The target was the spore coat protein from Laceyella, possibly a single domain of it.

Target sequence: MEQLTQEELLKLEELLELEALSIKKTQAAINEGNETEWEPLLTEALTMHKQHLQQLIDQLRNHSGQARMQH

Starting binder sequence: SKRMIKSLLKKAKELKKEAENAKLPEKLQEIIDIIQKIINALENSDGDISKAKKDHNRYADELILVIVEKRKYIDLKLAKKIIKTLGGIFILLN

Here is the predicted structure of the unmutated complex.
Amino acid sequence: MEQLTQEELLKLEELLELEALSIKKTQAAINEGNETEWEPLLTEALTMHKQHLQQLIDQLRNHSGQARMQH
Amino acid sequence: SKRMIKSLLKKAKELKKEAENAKLPEKLQEIIDIIQKIINALENSDGDISKAKKDHNRYADELILVIVEKRKYIDLKLAKKIIKTLGGIFILLN
Repeated sequence: MEQLTQEELLKLEELLELEALSIKKTQAAINEGNETEWEPLLTEALTMHKQHLQQLIDQLRNHSGQARMQH
Repeated sequence: SKRMIKSLLKKAKELKKEAENAKLPEKLQEIIDIIQKIINALENSDGDISKAKKDHNRYADELILVIVEKRKYIDLKLAKKIIKTLGGIFILLN
């Protein structure tokens, strides 16, 4: 059974922070509300960032608390 | 599979051509550079879908962030094409 190394865990946490920042910035752009033609695209971008964040969270949970990962 | 990765590479390479044809100003050339990183990630995956997904998602997020931050300088039609292509690649990798 193979686990993520400490270096891999730190990289995963770094990626989580990047996703959170991307969500915050995309949501802020939507909240400005002055670019109505862009709003559907910004909403799609927000959805993609949230999906990527969820995948990273799932990967972290599988490593730390639920089941050992296998390759 | 290698067949799926080759199909995604075709989508990414077509996207790169479209971005190049848009004749982006110099400050937006990083869009083309990031698309190339996505192409490289898919090529270097060697058919490993899990590796391709992780690398693609990283560079796709980076590219989407650039589009959001610099949206006033990017044609909306091109931005739509980029984000739709990245979403399509994401769906097929998952």

Every structure and binding outcome described here was computed, and none was measured experimentally.

## Trial 1

R71H was disfavored by the calculation. In the starting design, Arg71 in the binder's third helix lay against target Ala29, Glu35 and Trp38 and formed salt bridges with Glu32 and Glu35. The histidine variant could not be placed on the target with confidence. Histidine is shorter than arginine and mostly uncharged at neutral pH, so it was probably a poor partner for these glutamates. The starting design remained the incumbent.

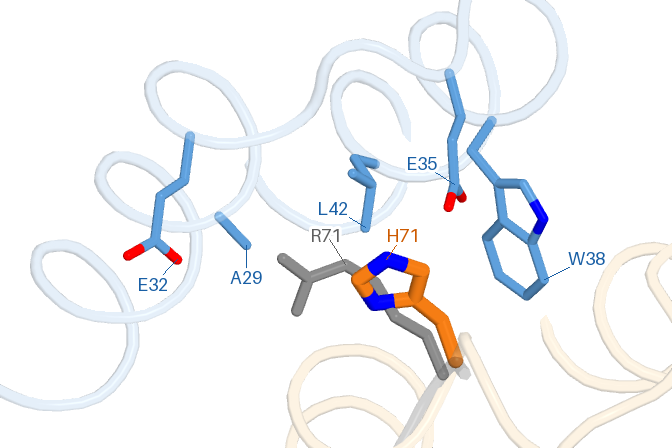
R71H near target Ala29, Glu32, Glu35 and Trp38, with the old side chain in gray, the new one in orange and target residues in blue. The close-ups each come from a single predicted structure, whose polar contacts are dashed; a bond that most other predictions lack is treated as absent in the text.

## Trial 2

L65S improved predicted binding. Leu65, also in the binder's third helix, had rested against target Ser22 and Lys25, whereas the smaller serine formed a hydrogen bond with Ser22. Binder Glu69 lost its packing against Lys25. This polar part of the target appeared to suit a small hydroxyl group better than a bulky hydrocarbon side chain. The L65S variant became the incumbent.

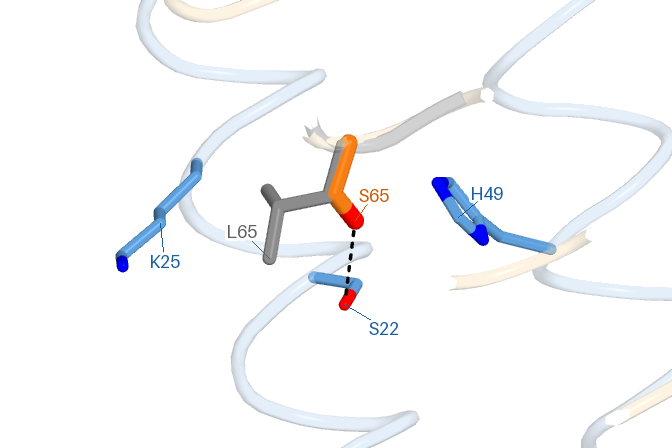
L65S beside target Ser22, Lys25 and His49.

## Trial 3

With R58K, predicted binding was essentially unchanged. Arg58 in the binder's third helix sat close to target Lys11, a potentially repulsive pairing of positive charges. Lysine no longer showed that pairing and only grazed target His52. The exchange preserved a long, basic side chain, which may explain why it mattered so little. The incumbent was retained.

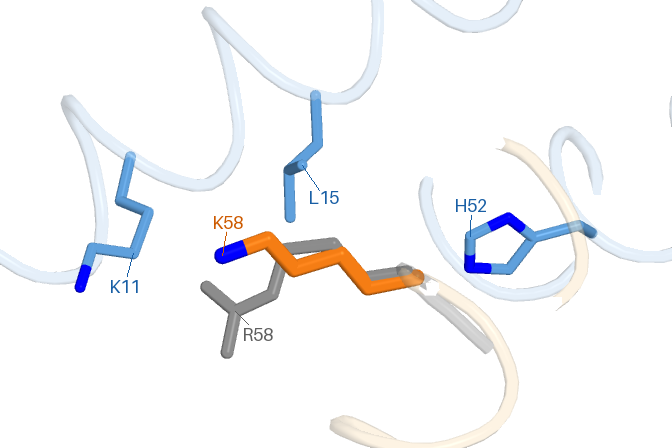
R58K with target Lys11, Leu15 and His52.

## Trial 4

The pair E30K/R58K was neither favored nor disfavored by the calculation. Position 30, in the binder's second helix, had no consistent contact with the target as glutamate or as lysine. Lys58 again lacked the arginine's proximity to target Lys11 and formed no lasting contact of its own. Since R58K alone had been neutral, the charge reversal at position 30 appeared to add little. Neither replacement was kept.

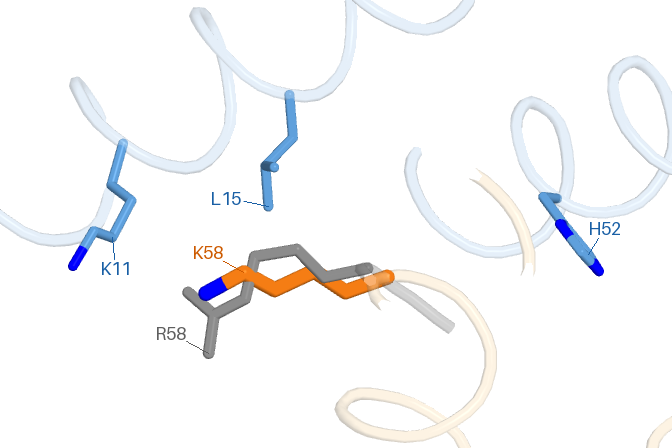
The R58K replacement of E30K/R58K, shown with target Lys11, Leu15 and His52.

## Trial 5

The calculation favored D61N/E69Y. Both positions lie in the binder's third helix. Asp61 had packed against and hydrogen-bonded to target His49 and His52, but its negative charge was close to that of target Glu19. Asn61 fitted against all three residues and kept hydrogen bonding to His49, though not to His52. Glu69 had no persistent target contact in the incumbent, and Tyr69 made only marginal contact with target Lys25. Elsewhere, binder Asn57 lost its packing on His52, and binder Arg71 lost its salt bridge to Glu32.

Removing a repulsive charge while preserving side-chain size and hydrogen bonding was a plausible source of the gain. Neither replacement was tested alone, however, so the credit could not be assigned. Both were carried forward in the new incumbent.

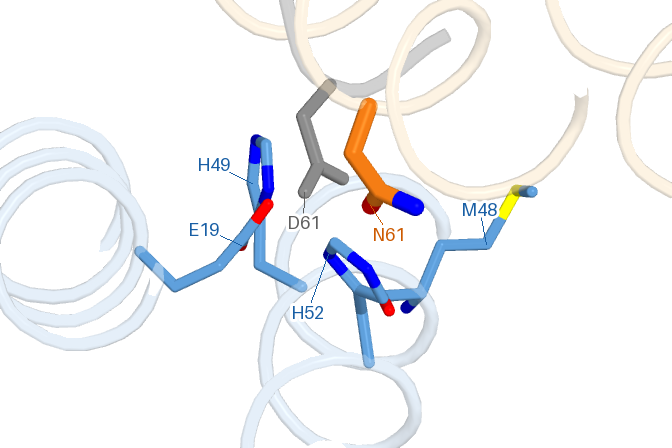
The D61N replacement of D61N/E69Y among target Glu19, Met48, His49 and His52.

## Trial 6

Predicted binding was greatly reduced by R58A/I74E, and no reliable bound arrangement was obtained. In the incumbent, binder Arg58 lay against target Leu15 while still near Lys11, and Ile74, in a binder loop, lightly touched target Trp38. Alanine removed most of the side chain that had reached Leu15. Glutamate put a negative charge in place of a hydrophobic group near an acidic stretch of the target. Either replacement, or both, could have been responsible, and both were discarded.

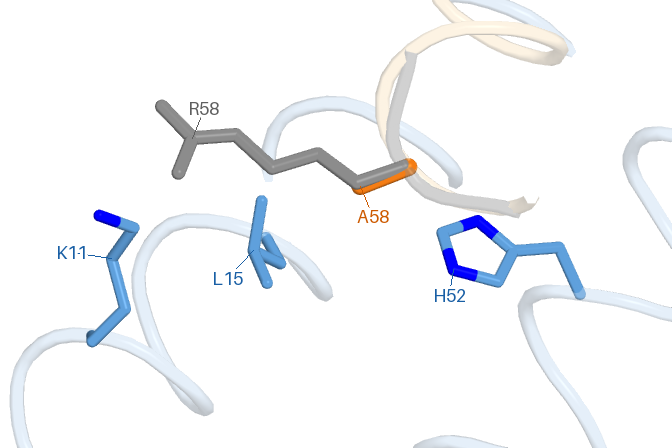
The R58A replacement of R58A/I74E near target Lys11, Leu15 and His52, with the variant superimposed on the incumbent's pose.

## Trial 7

L86Y was disfavored by the calculation. Leu86, in the binder's fourth helix, made only glancing contact with target Met48, and tyrosine did no more. Binder Ile74 gained packing against target Trp38, so the contacts did not account for the decline. The larger, more polar ring may have fitted less well within the binder itself. Leu86 was retained.

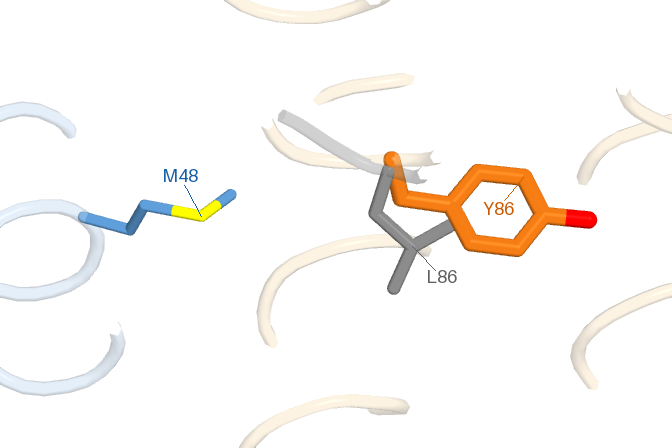
L86Y next to target Met48.

## Trial 8

N61Q reduced predicted binding. Binder Asn61 had been seated against target Glu19, His49 and His52, with hydrogen bonding to His49. Glutamine still touched Glu19 and His52, but it lost His49 and hydrogen-bonded to target Ser22 instead. Binder Arg58 also lost contact with target Leu15. Glutamine carries the same amide on a chain one methylene longer, which suggested that the shorter reach of asparagine, shared by the original aspartate, was better matched to His49. The incumbent stood.

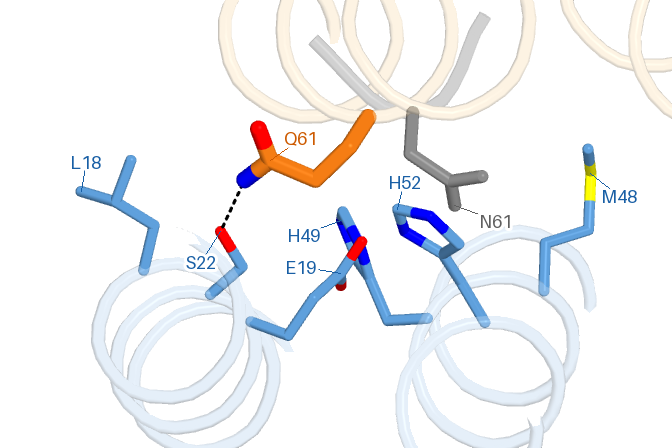
N61Q surrounded by target Glu19, Ser22, Met48, His49 and His52.

## Trial 9

For I74L, predicted binding fell below that of the incumbent. Both isoleucine and leucine at this binder loop position only brushed target Trp38. Farther away, binder Asn61 gained a hydrogen bond to target Ser22 and lost its packing on His52, which binder Phe90 now contacted. These shifts offered no clear explanation, although the different branching of leucine might have altered the loop and the placement of the adjoining helices. Ile74 was kept.

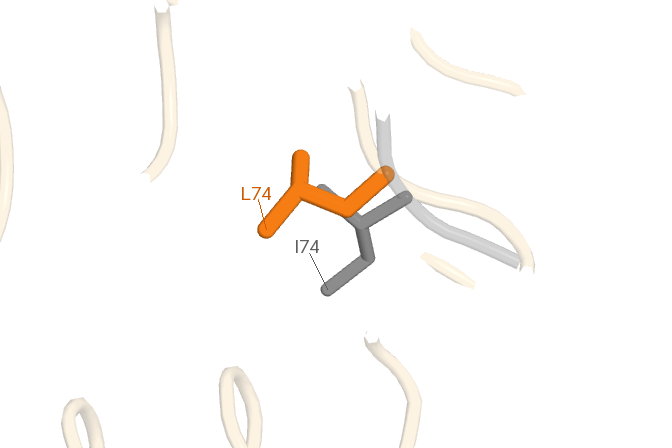
I74L, with no target residue close enough to be drawn.

## Trial 10

F90A was favored by the calculation. Phe90, in the binder's fourth helix, had lain against target Gln51 and Gln55, whereas alanine had no consistent target contact. The hydrogen bond from the binder's terminal Asn94 to Gln55 also disappeared. Lost contacts alone could not explain the gain. One possibility was that a bulky aromatic ring was poorly accommodated against these polar residues, and that removing it let the rest of the interface settle. This variant became the incumbent.

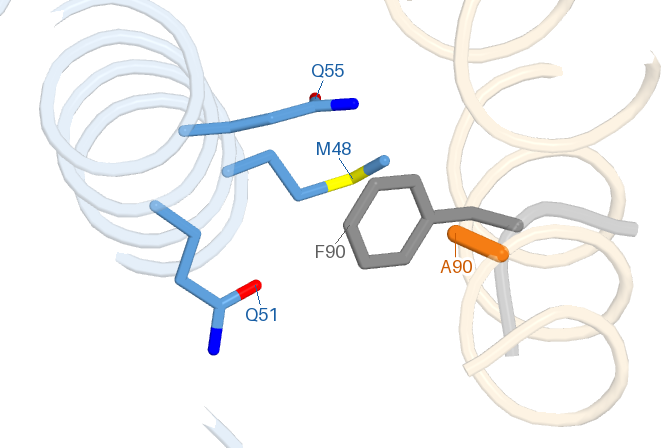
F90A opposite target Met48, Gln51 and Gln55.

## Trial 11

L63V left predicted binding about the same. Position 63 lies in the binder's third helix, but neither leucine nor valine engaged the target persistently. Binder Ile74 gained packing on target Trp38, while binder Lys84 lost its packing on target Glu44. A smaller hydrophobic residue thus seemed tolerated here without offering an advantage, and the replacement was not adopted.

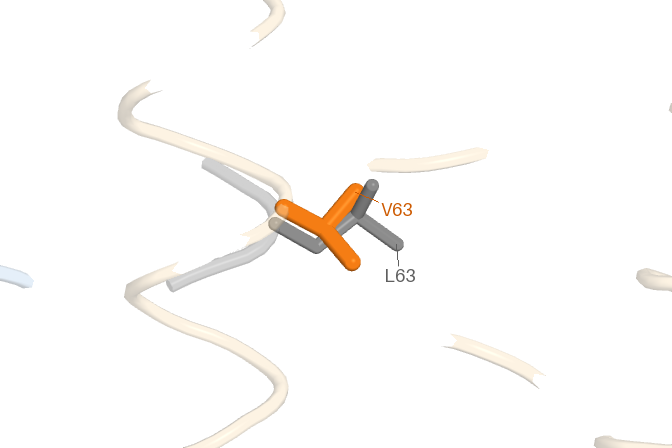
L63V, with no target residue near enough to appear.

## Trial 12

The calculation strongly disfavored R71L. In the incumbent, binder Arg71 lay against target Trp38 and Glu35 and formed a salt bridge with the latter. With leucine, the model gave no dependable placement of the binder. Leucine can offer hydrophobic surface to a tryptophan but cannot pair with a carboxylate, so the result suggested that nonpolar contact alone was insufficient here. Arg71 was retained.

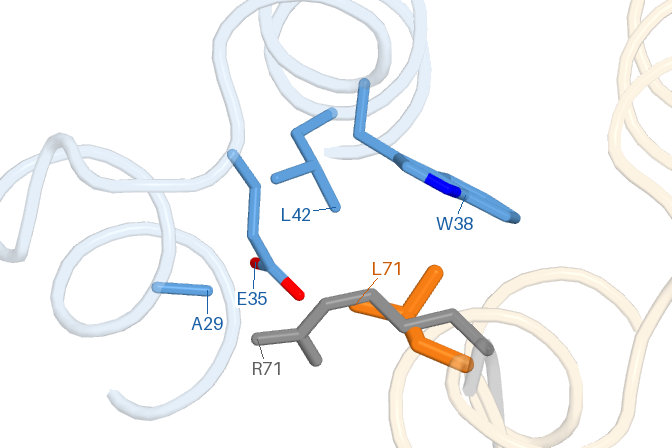
R71L near target Ala29, Glu35, Trp38 and Leu42, with the variant overlaid on the incumbent's pose.

## Trial 13

R71H, now made in the current incumbent, sharply reduced predicted binding. This time a bound arrangement was obtained, in which binder His71 still touched target Trp38 but had neither the packing nor the salt bridge that arginine made with Glu35. Binder Val68 gained contact with target Thr26, and binder Asn61 lost its hydrogen bond to the backbone of target His49. Contact with Trp38 apparently could not compensate for losing Glu35. The incumbent was unchanged.

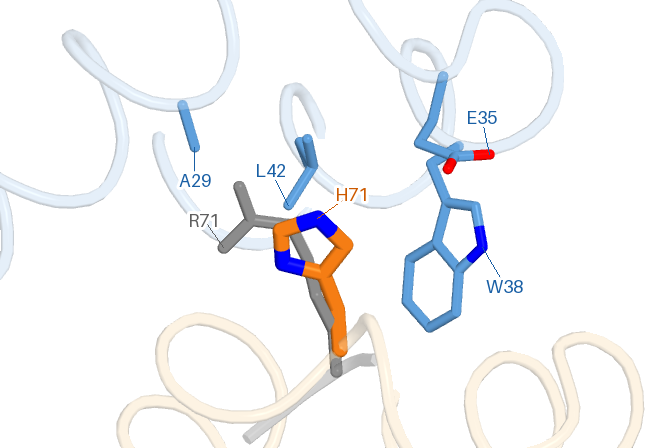
R71H alongside target Ala29, Glu35, Trp38 and Leu42.

## Trial 14

Predicted binding showed no appreciable change with E14K/K53R. Position 14, in the binder's first helix, had no lasting target contact with either charge. Lys53, in the third helix, had only skimmed target Gln55, and arginine made no consistent contact. Both positions were peripheral to the interface, which probably accounted for the neutral result. Neither replacement was carried forward.

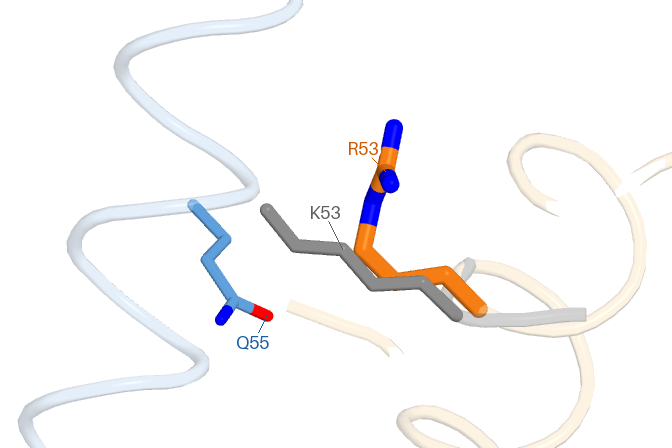
The K53R replacement of E14K/K53R near target Gln55.

## Trial 15

K80R was neutral in the calculation. Lys80, in the binder's fourth helix, rested on target Leu41, and arginine preserved that contact. Both side chains have a long aliphatic stem that can cover a leucine, so the identity of the charged tip seemed to matter little. The incumbent kept Lys80.

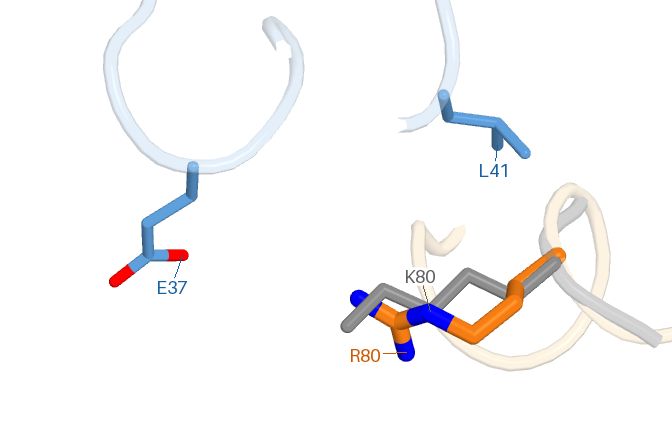
K80R beside target Glu37 and Leu41.

## Trial 16

With R71E, predicted binding was greatly reduced, and the binder could not be confidently positioned. The replacement removed the arginine that had lain against target Trp38 and paired with Glu35, and it probably set a negative charge against that same glutamate. Together with the histidine and leucine results, this suggested a need for a long, positively charged side chain at binder position 71. The replacement was rejected.

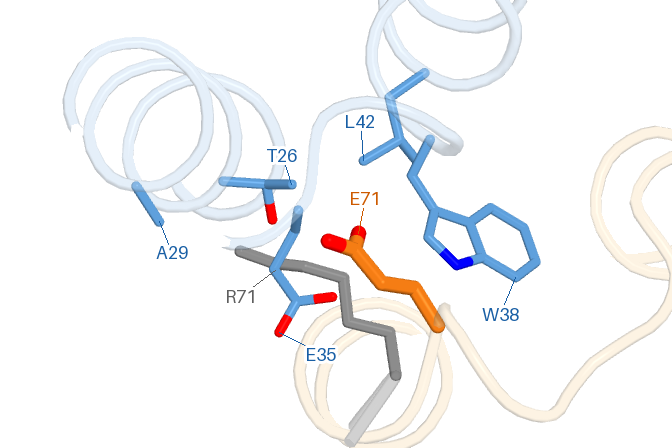
R71E with target Thr26, Ala29, Glu35, Trp38 and Leu42.

## Final design and target preferences

The best design overall was the incumbent established in trial 10, carrying D61N/L65S/E69Y/F90A. Its predicted binding was greatly improved over the start, and its interface was modelled with confidence.

Final binder sequence: SKRMIKSLLKKAKELKKEAENAKLPEKLQEIIDIIQKIINALENSDGDISKAKKDHNRYANELISVIVYKRKYIDLKLAKKIIKTLGGIAILLN

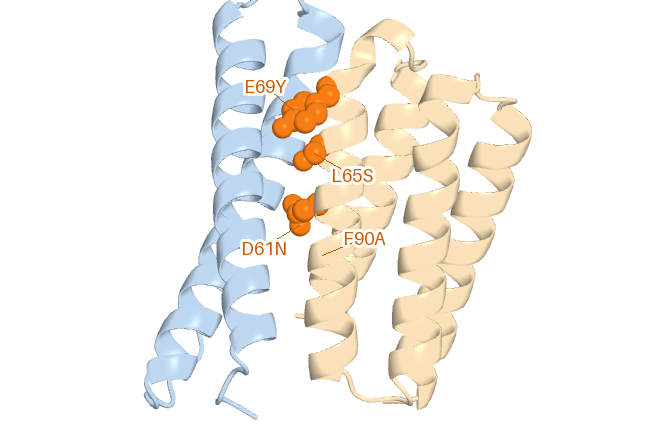
The whole final complex, with the target in pale blue, the binder in pale orange and the side chains that differ from the start as orange spheres.

The binder's third and fourth helices carried the modelled interface. Binder Ile64 lay against target Ala45, Met48 and His49; Val68 against Leu42; Ile67, Leu76 and Ala79 against Trp38; and Lys80 and Ile83 against Leu41. At the margins, binder Lys84 paired with target Glu44, Asn57 hydrogen-bonded to Gln55, and Lys54 and Arg58 touched Gln59 and Leu15, respectively. The hydrophobic residues in this set were never varied, so their role was inferred from contacts alone.

Around this nonpolar surface, the predictions favored arginine at binder position 71, spanning target Glu35 and Trp38, and a small hydroxyl at 65, where serine finally hydrogen-bonded to target Ser22 and His49. They also favored a short, neutral amide at 61, beside target Glu19, His49 and His52, in combination with Tyr69, which in the final model hydrogen-bonded to Ser22 and lay against Lys25. At binder position 90, facing the target's glutamines, alanine was preferred to phenylalanine, while 58 and 80 accepted either lysine or arginine.

The predictions weighed most consistently against replacing binder Arg71 with a shorter neutral or acidic residue. They also disfavored lengthening the amide at 61, tyrosine at 86, leucine at 74, and the combination of alanine at 58 with glutamate at 74.